User: What is the target?

Expert: It is a YbgC/FadM family acyl-CoA thioesterase from Sandarakinorhabdus.

User: Where does this 93-residue minibinder sit on it?

Target sequence: MSALPSSGVLDGGVHRLQLRVYFEDTDTAAIVYHAKYLHFLERGRTEFLRVAGIDHAAAVREGLGAYAVTQMDCRWLRPARLDDVLLVETRLISVRAAACRIDQAIIRDGTPIFTANLTAAFLDPAGRPRRQPRDWLALYHSLIPQDA

Starting binder: GDDDDDDRVEFFDVEVPSDESPASYARRLLSAFLTGDEDNPLGRRFREQFGEDAEDIEVSFAADGNEARLRVSARVDGRERALLVRLRARPPQ

This is the structural model for those sequences.
């Protein structure tokens, strides 16, 4: 157990990050901008790595590599509004040498309002696929249900 | 006709600036569309196609080396519309 509330909680292979919709997230009708959902997802992925013990920022600074989304399918199901409390769920579906397949959802009151499935590839500074560190791969494998 | 039930699909080719990958450019283009950024010509085109009343928005994005494909679909005024963008790296000169 290492997560502060602002970093969410990783339990049972699912990371959950709670956030609240602020004025800056909404248009004049107090409805969340469509692009903001993608920003919420990115925060979820960032905090997932942090809670799992992976220092992605250090990898970037040291030139080891960085993740980039190379495939994404998203659905906007229901609008979020000012002052809503949202839960961003992130889970790994599969792991390959240089990429991860990830499911994410944004939940309000137990109901999905946004869903995404995406591939994050680990790239070197030249933008080419690079093998993920072995300790990261081992950790990721431990987070995917083997018998489910 | 009395009823235009036909879904509309429009297709665009975009050459990507030489200093940016098709995947990165596609993500920025999608962000411009979703924010309604009218300073971007493709963002402006997206807004013209979907307006502010779009419902059931779906986005599919995939990138492969020198190319990315972006599909945005939505329901507008009860009809399905889709916009397909192919983004390609500018050939070396």
């Amino acid at each position: 157990m290492s997560a502060l509330p602002s970093s969410g909680v990783l339990d049972g292979g699912v990371h959950r990050l709670q956030l609240r919709v602020y004025f800056e997230d909404t248009d004049t009708a107090a409805i969340v901008y469509h692009a903001k959902y993608l920003h919420f997802l990115e925060r979820g992925r960032t905090e997932f790595l942090r809670v799992a013990g992976i220092d992605h920022a250090a990898a970037v600074r040291e030139g080891l590599g960085a993740y980039a989304v190379t495939q994404m399918d998203c659905r906007w199901l229901r609008p979020a509004r000012l002052d809503d409390v949202l839960l961003v769920e992130t889970r790994l579906i599969s792991v390959r040498a240089a990429a991860c397949r990830i499911d994410q959802a944004i939940i309000r009151d137990g109901t999905p309002i946004f869903t995404a499935n995406l591939t994050a590839a680990f790239l070197d500074p030249a933008g080419r696929p690079r093998r993920q560190p072995r300790d990261w791969l081992a950790l990721y494998h431990s987070l995917i249900p083997q018998d489910a | 006709g009395d009823d235009d039930d036909d879904d509309r699909v429009e297709f665009f080719d975009v050459e990507v600036p030489s200093d940016e990958s098709p995947a990165s450019y596609a993500r920025r283009l999608l962000s411009a569309f979703l924010t309604g950024d009218e300073d971007n010509p493709l963002g402006r085109r997206f807004r013209e196609q979907f307006g502010e009343d779009a419902e059931d928005i779906e986005v599919s994005f995939a990138a492969d080396g020198n190319e990315a494909r972006l599909r945005v679909s939505a329901r507008v005024d009860g009809r399905e519309r889709a916009l397909l963008v192919r983004l390609r790296a500018r050939p070396p000169q």

Expert: The binder's second strand pairs with the target strand running from Val69 to Trp76, while its first helix lies against the target helix bearing His34, Ala35 and Leu38. Every structure and change in binding here comes from computation, not measurement.

User: The first design makes Phe61Ile and Ala62Tyr in the binder's pairing strand. Phe61 packs against target Val69, Thr70, Gln71 and Met72, and Ala62 against Gln71. What happens?

Expert: Computed binding goes down. Ile61 keeps the backbone hydrogen bond to Met72 but packs against that residue alone, while Tyr62 still touches Gln71. Lost coverage may be responsible, though neither mutation is isolated. The starting binder remains the parent sequence, the best so far on which each design is built.

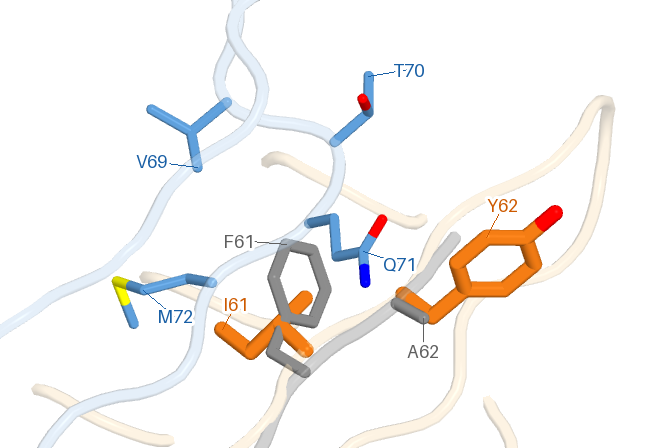
Phe61Ile and Ala62Tyr beside target Val69 to Met72, with old side chains gray, new ones orange and target residues blue. Here and below, any dashes link polar atoms that lie close in one sampled model; a bond that most other predictions lack is treated as absent in the text.

User: What about Val59Ala? Val59 makes a backbone hydrogen bond to target Cys74 and rests on Trp76.

Expert: It is predicted to be neutral and is not kept. Alanine preserves both interactions, suggesting that valine's extra bulk adds little.

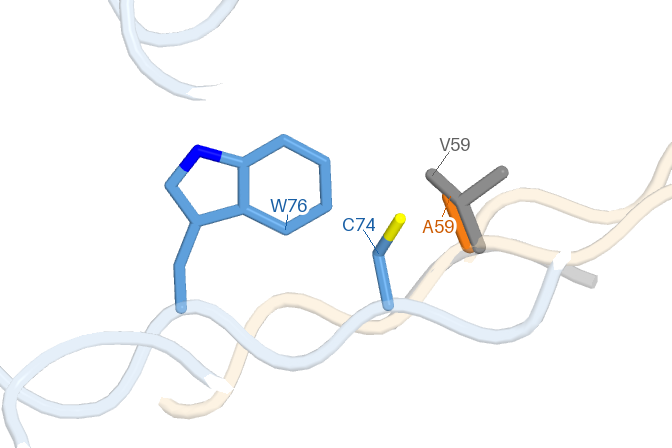
Val59Ala with target Cys74 and Trp76.

User: And Leu30Asn with Ala62Glu? Leu30, in the first helix, grazes target Leu38 and Met72, and Ala62 touches Gln71.

Expert: This design is far less likely to bind, by the model, and has no reliable placement on the target. Asparagine may suit those nonpolar neighbours poorly, but the glutamate could also be responsible.

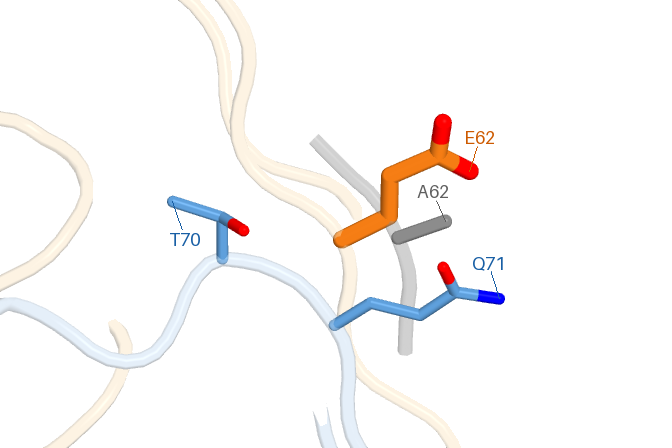
Ala62Glu with target Thr70 and Gln71.

User: What does Phe61Ser do alone, replacing the ring that lies along target Val69 to Met72?

Expert: The mutation is computed to be unfavorable. Serine retains the backbone bond to Met72 but none of the packing, so this position probably needs a side chain that can cover the target strand.

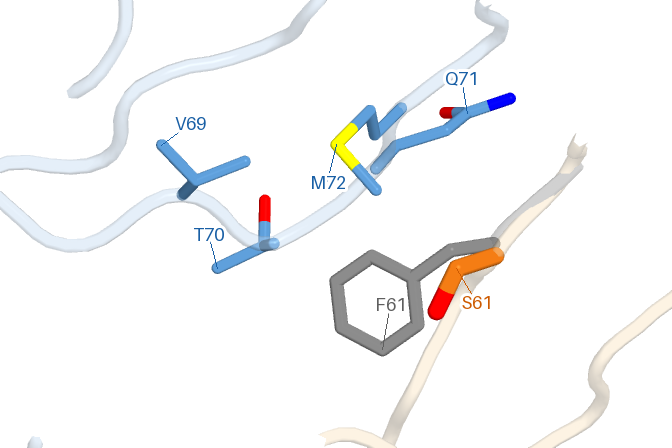
Phe61Ser with target Val69 to Met72.

User: How about Arg8Glu with Glu58Arg? Arg8, in the first strand, has no lasting target contact, while Glu58 forms a salt bridge with target Arg75.

Expert: Computed binding goes up, and this becomes the parent sequence. Arg58 forms a salt bridge with target Asp73 and packs along Arg75 despite their like charges. Glu8 stays off the interface. The switch of partner may explain the gain, but the two mutations are not separated.

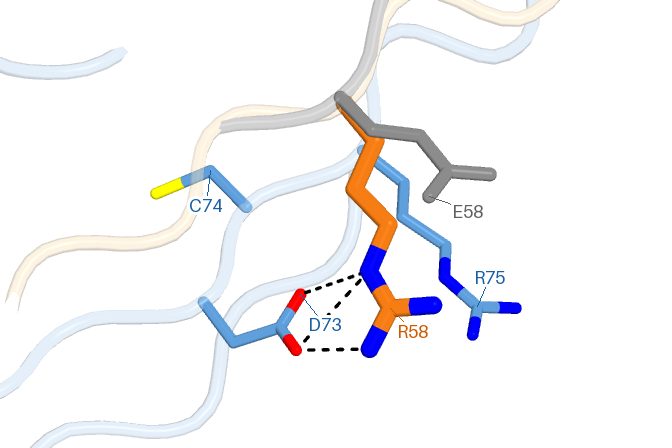
Glu58Arg with target Asp73, Cys74 and Arg75.

User: Next is Ile57Leu, in the loop before the pairing strand. Ile57 packs against target His34 and Trp76 and shares a backbone hydrogen bond with Trp76.

Expert: It is predicted to be beneficial and joins the parent sequence. Leucine makes the same contacts, so they do not explain the gain. Its different branching may fit the two rings better.

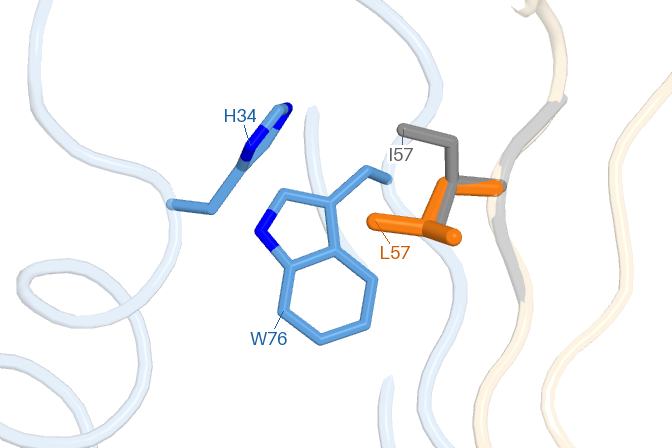
Ile57Leu with target His34 and Trp76.

User: What of Leu34Ala with Leu57Gln? The binder's helical Leu34 touches target Ala35 and Trp76, and Leu57 touches His34 and Trp76.

Expert: Computed binding goes down sharply, leaving no dependable pose. Shrinking one leucine and making the other polar probably strips away the hydrophobic cover around Trp76.

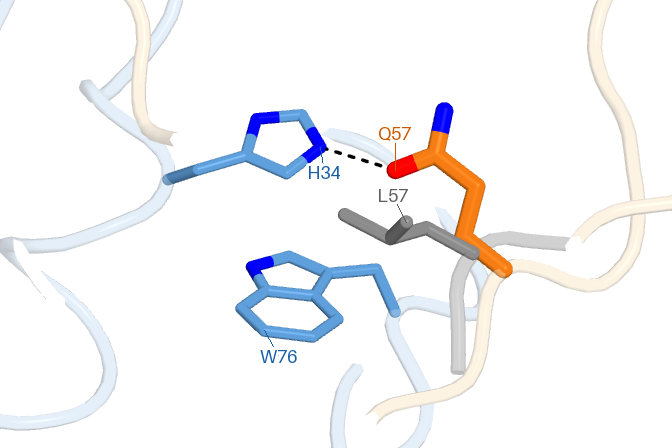
Leu57Gln with target His34 and Trp76.

User: And Leu57Glu with Arg58Lys? Leu57 sits against those same rings, and Arg58 pairs with target Asp73.

Expert: The pair is predicted to be deleterious. Glu57 keeps its packing and adds a hydrogen bond to His34, while Lys58 loses the salt bridge yet stays near Arg75. The cost could come from partly burying a carboxylate, from uncompensated repulsion, or both.

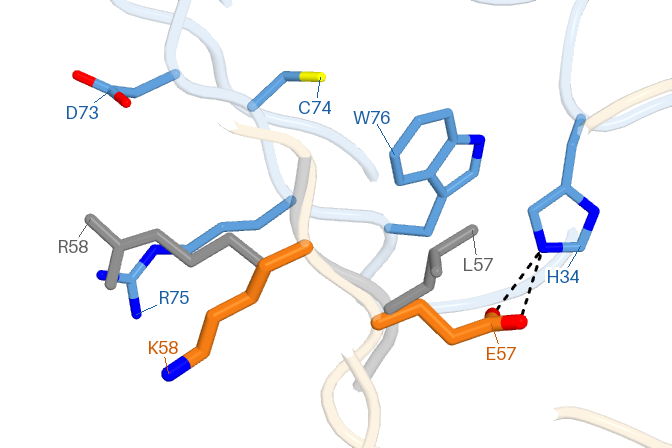
Leu57Glu and Arg58Lys with target His34 and Asp73 to Trp76.

User: What about Arg27Met with Arg58His? Arg27, in the first helix, hydrogen-bonds to the backbone of target Val69, and Arg58 contacts Asp73 and Arg75.

Expert: Computed binding is about unchanged, so the parent sequence stays. Met27 packs against Met72, and His58 hydrogen-bonds to Asp73 while still touching Arg75. The new interactions may roughly replace the old.

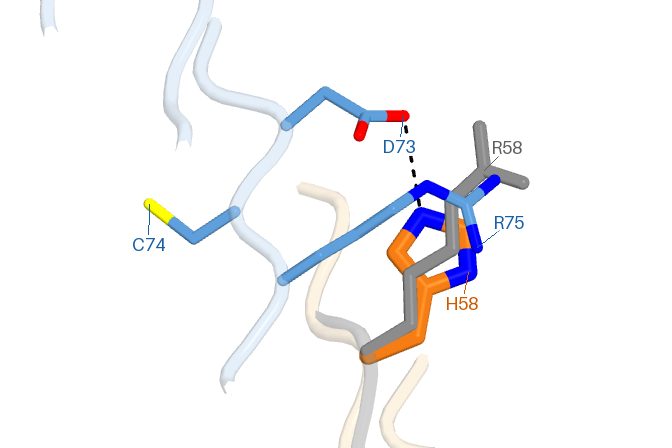
Arg58His with target Asp73, Cys74 and Arg75.

User: How do Arg58Pro and Phe61Met fare? Arg58 has its Asp73 salt bridge, and Phe61 now packs against target Thr70 and Met72.

Expert: Together they are computed to be highly unfavorable, and the model cannot place the binder with confidence. Proline is the likelier cause, since it removes the salt bridge and tends to distort strands, though it is not tested alone.

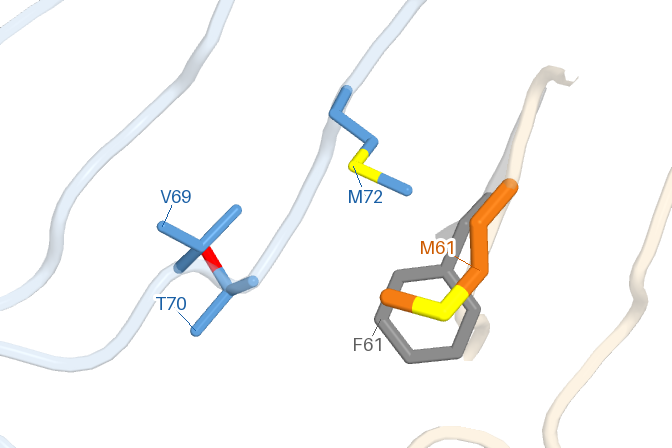
Phe61Met, overlaid on the parent sequence's pose, with target Val69, Thr70 and Met72.

User: And Leu57Phe with Phe61Asp? Leu57 contacts target His34 and Trp76, and Phe61 contacts Thr70 and Met72.

Expert: By the model, this design is much less likely to bind, and no trustworthy arrangement emerges. Aspartate puts a charge where nonpolar packing was, and phenylalanine may crowd the two rings. Either could contribute.

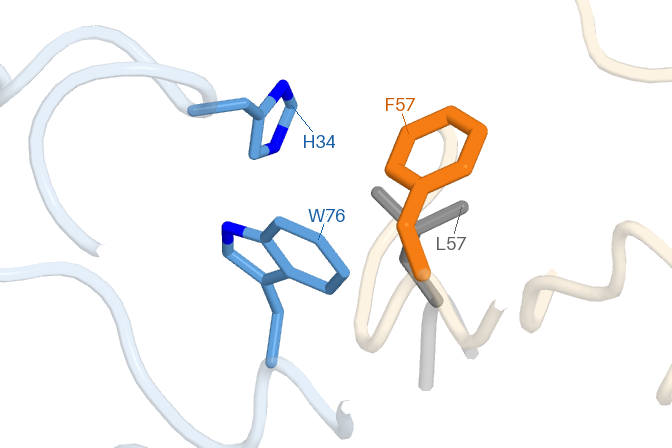
Leu57Phe, overlaid on the parent sequence's pose, with target His34 and Trp76.

User: What happens with Ser31Glu and Phe61Met? Ser31, in the first helix, makes no consistent target contact, while Phe61 lies on Thr70 and Met72.

Expert: The combination is predicted to be beneficial and becomes the parent sequence. Glu31 reaches target His39 and hydrogen-bonds to it, and Met61 packs against Val69, Thr70 and Met72. Binder Leu30 also settles against Leu38, while Arg27 loses its bond to Val69. Both the new polar contact and methionine's flexible fit may help. Methionine's acceptability here also points to proline in the earlier pairing.

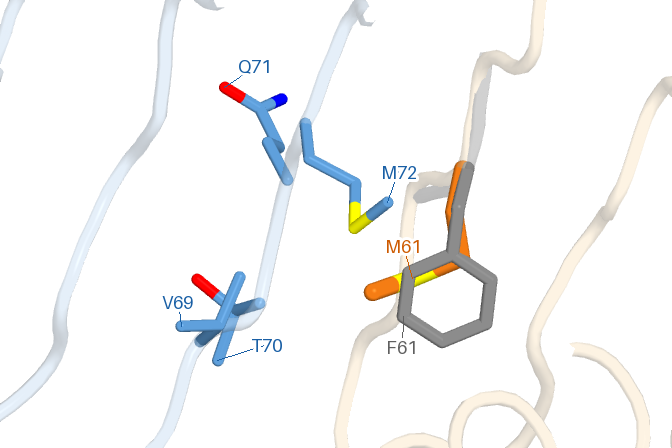
Phe61Met with target Val69 to Met72.

User: Next are Asp6Gly and Ala23Leu. Asp6 is in a loop with no stable target contact, and Ala23, in the first helix, brushes target Val69.

Expert: They are predicted to be neutral and are not carried forward. Gly6 stays off the interface. Leu23 packs against Thr70, but Leu30 loses Leu38 and Met61 loses Val69, perhaps cancelling any benefit.

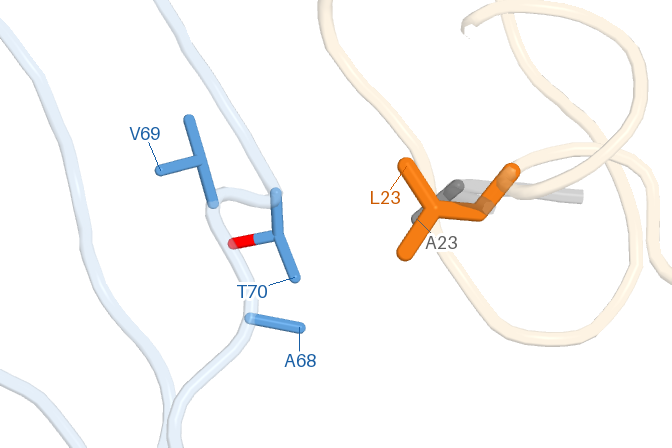
Ala23Leu with target Ala68, Val69 and Thr70.

User: What about Phe46Leu with Ala62Ser? Phe46, in the second helix, only skims target His34, as Ala62 does Thr70 and Gln71.

Expert: Computed binding goes down. Leu46 makes no persistent target contact, and Ser62 touches as lightly as alanine did. Such small contact changes do not explain the result, although Phe46 might support the binder's own fold.

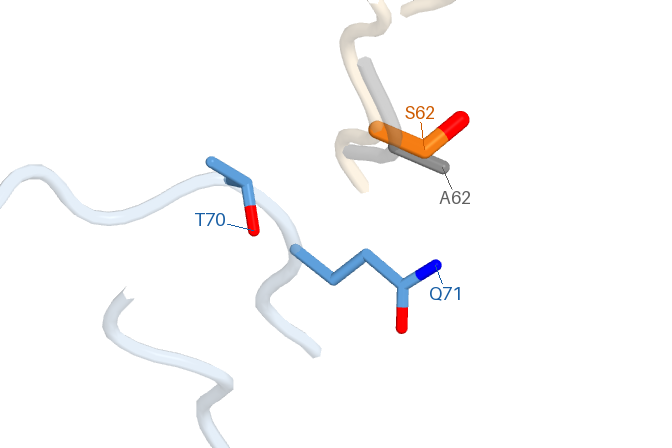
Ala62Ser with target Thr70 and Gln71.

User: And Leu34Gln with Met61Lys? Leu34 nestles among target His34, Ala35, Leu38 and Trp76, and Met61 covers Val69, Thr70 and Met72.

Expert: These are predicted to be strongly deleterious, with no convincing bound structure. Each puts a polar group into a largely nonpolar contact, where shedding water is probably costly.

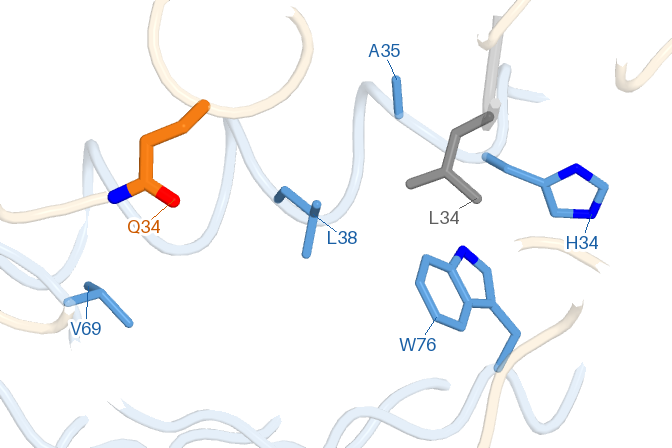
Leu34Gln, overlaid on the parent sequence's pose, with target His34, Ala35, Leu38, Val69 and Trp76.

User: What does Leu57Ala do alone, given that Leu57 packs against target His34 and Trp76?

Expert: It makes the design less likely to bind, by the model. Alanine keeps the backbone bond and packing with Trp76 but no longer reaches His34, suggesting that spanning both rings matters.

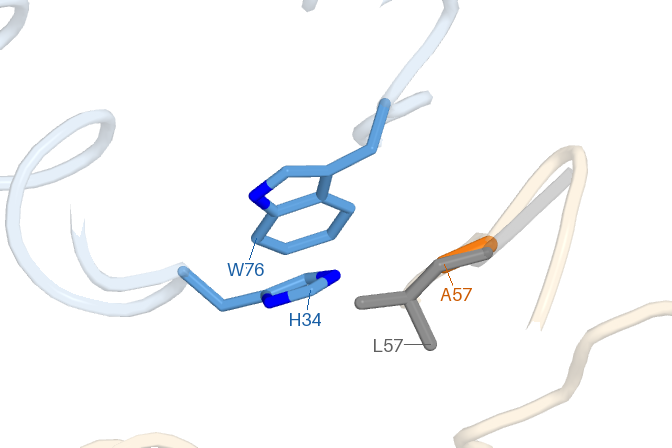
Leu57Ala with target His34 and Trp76.

User: How about Leu34Met with Ala63Leu? Leu34 contacts target His34, Ala35, Leu38 and Trp76, and Ala63, in the pairing strand, makes a backbone hydrogen bond to Thr70.

Expert: Computed binding goes down steeply. Leu63 keeps that bond and adds packing against Thr70, but both Met34 and Leu30 lose touch with Leu38. The helix may sit less snugly, whether from methionine's shape or the added bulk at 63.

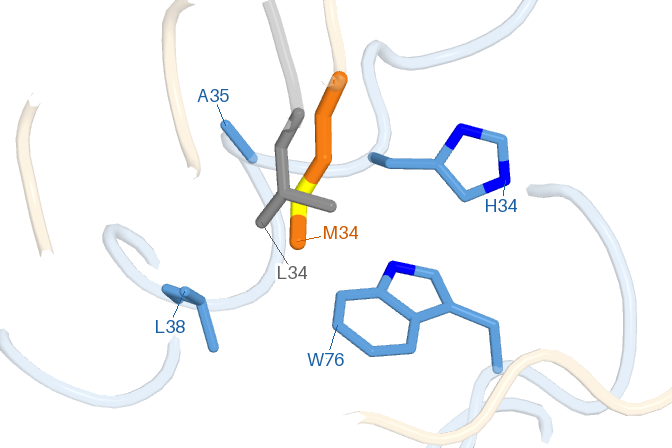
Leu34Met with target His34, Ala35, Leu38 and Trp76.

User: Which design is best overall?

Expert: The one carrying Arg8Glu, Ser31Glu, Ile57Leu, Glu58Arg and Phe61Met. By the model, it is far more likely to bind than the starting binder, and its interface is confidently predicted, even with binder Arg27 near the like charge of target Arg45.

Final binder: GDDDDDDEVEFFDVEVPSDESPASYARRLLEAFLTGDEDNPLGRRFREQFGEDAEDLRVSMAADGNEARLRVSARVDGRERALLVRLRARPPQ

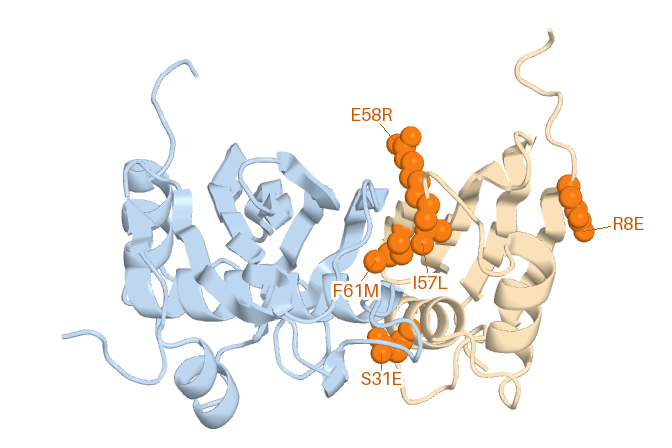
The final complex, with the target pale blue, the binder pale orange and side chains that differ from the start as orange spheres.

User: What does this target want from a binder?

Expert: The predictions favor a strand whose backbone at binder positions 59, 61 and 63 pairs with target Cys74, Met72 and Thr70, preceded by a loop bond from 57 to Trp76. They favor leucine at 57, spanning His34 and Trp76, and a large nonpolar side chain at 61, methionine or phenylalanine. Position 59 can be as small as alanine.

From the helix, they favor leucines at 30 and 34 against the Leu38 patch. Polar side chains suit the edges, with glutamate at 31 reaching His39 and arginine, or perhaps histidine, at 58 engaging Asp73. These preferences are less certain because they come from paired mutations.

The clearest things to avoid are small side chains at 57 and 61. The paired results also argue against polar or charged residues at 30, 34, 57 and 61, proline in the pairing strand, and added packing that costs the contact with Leu38.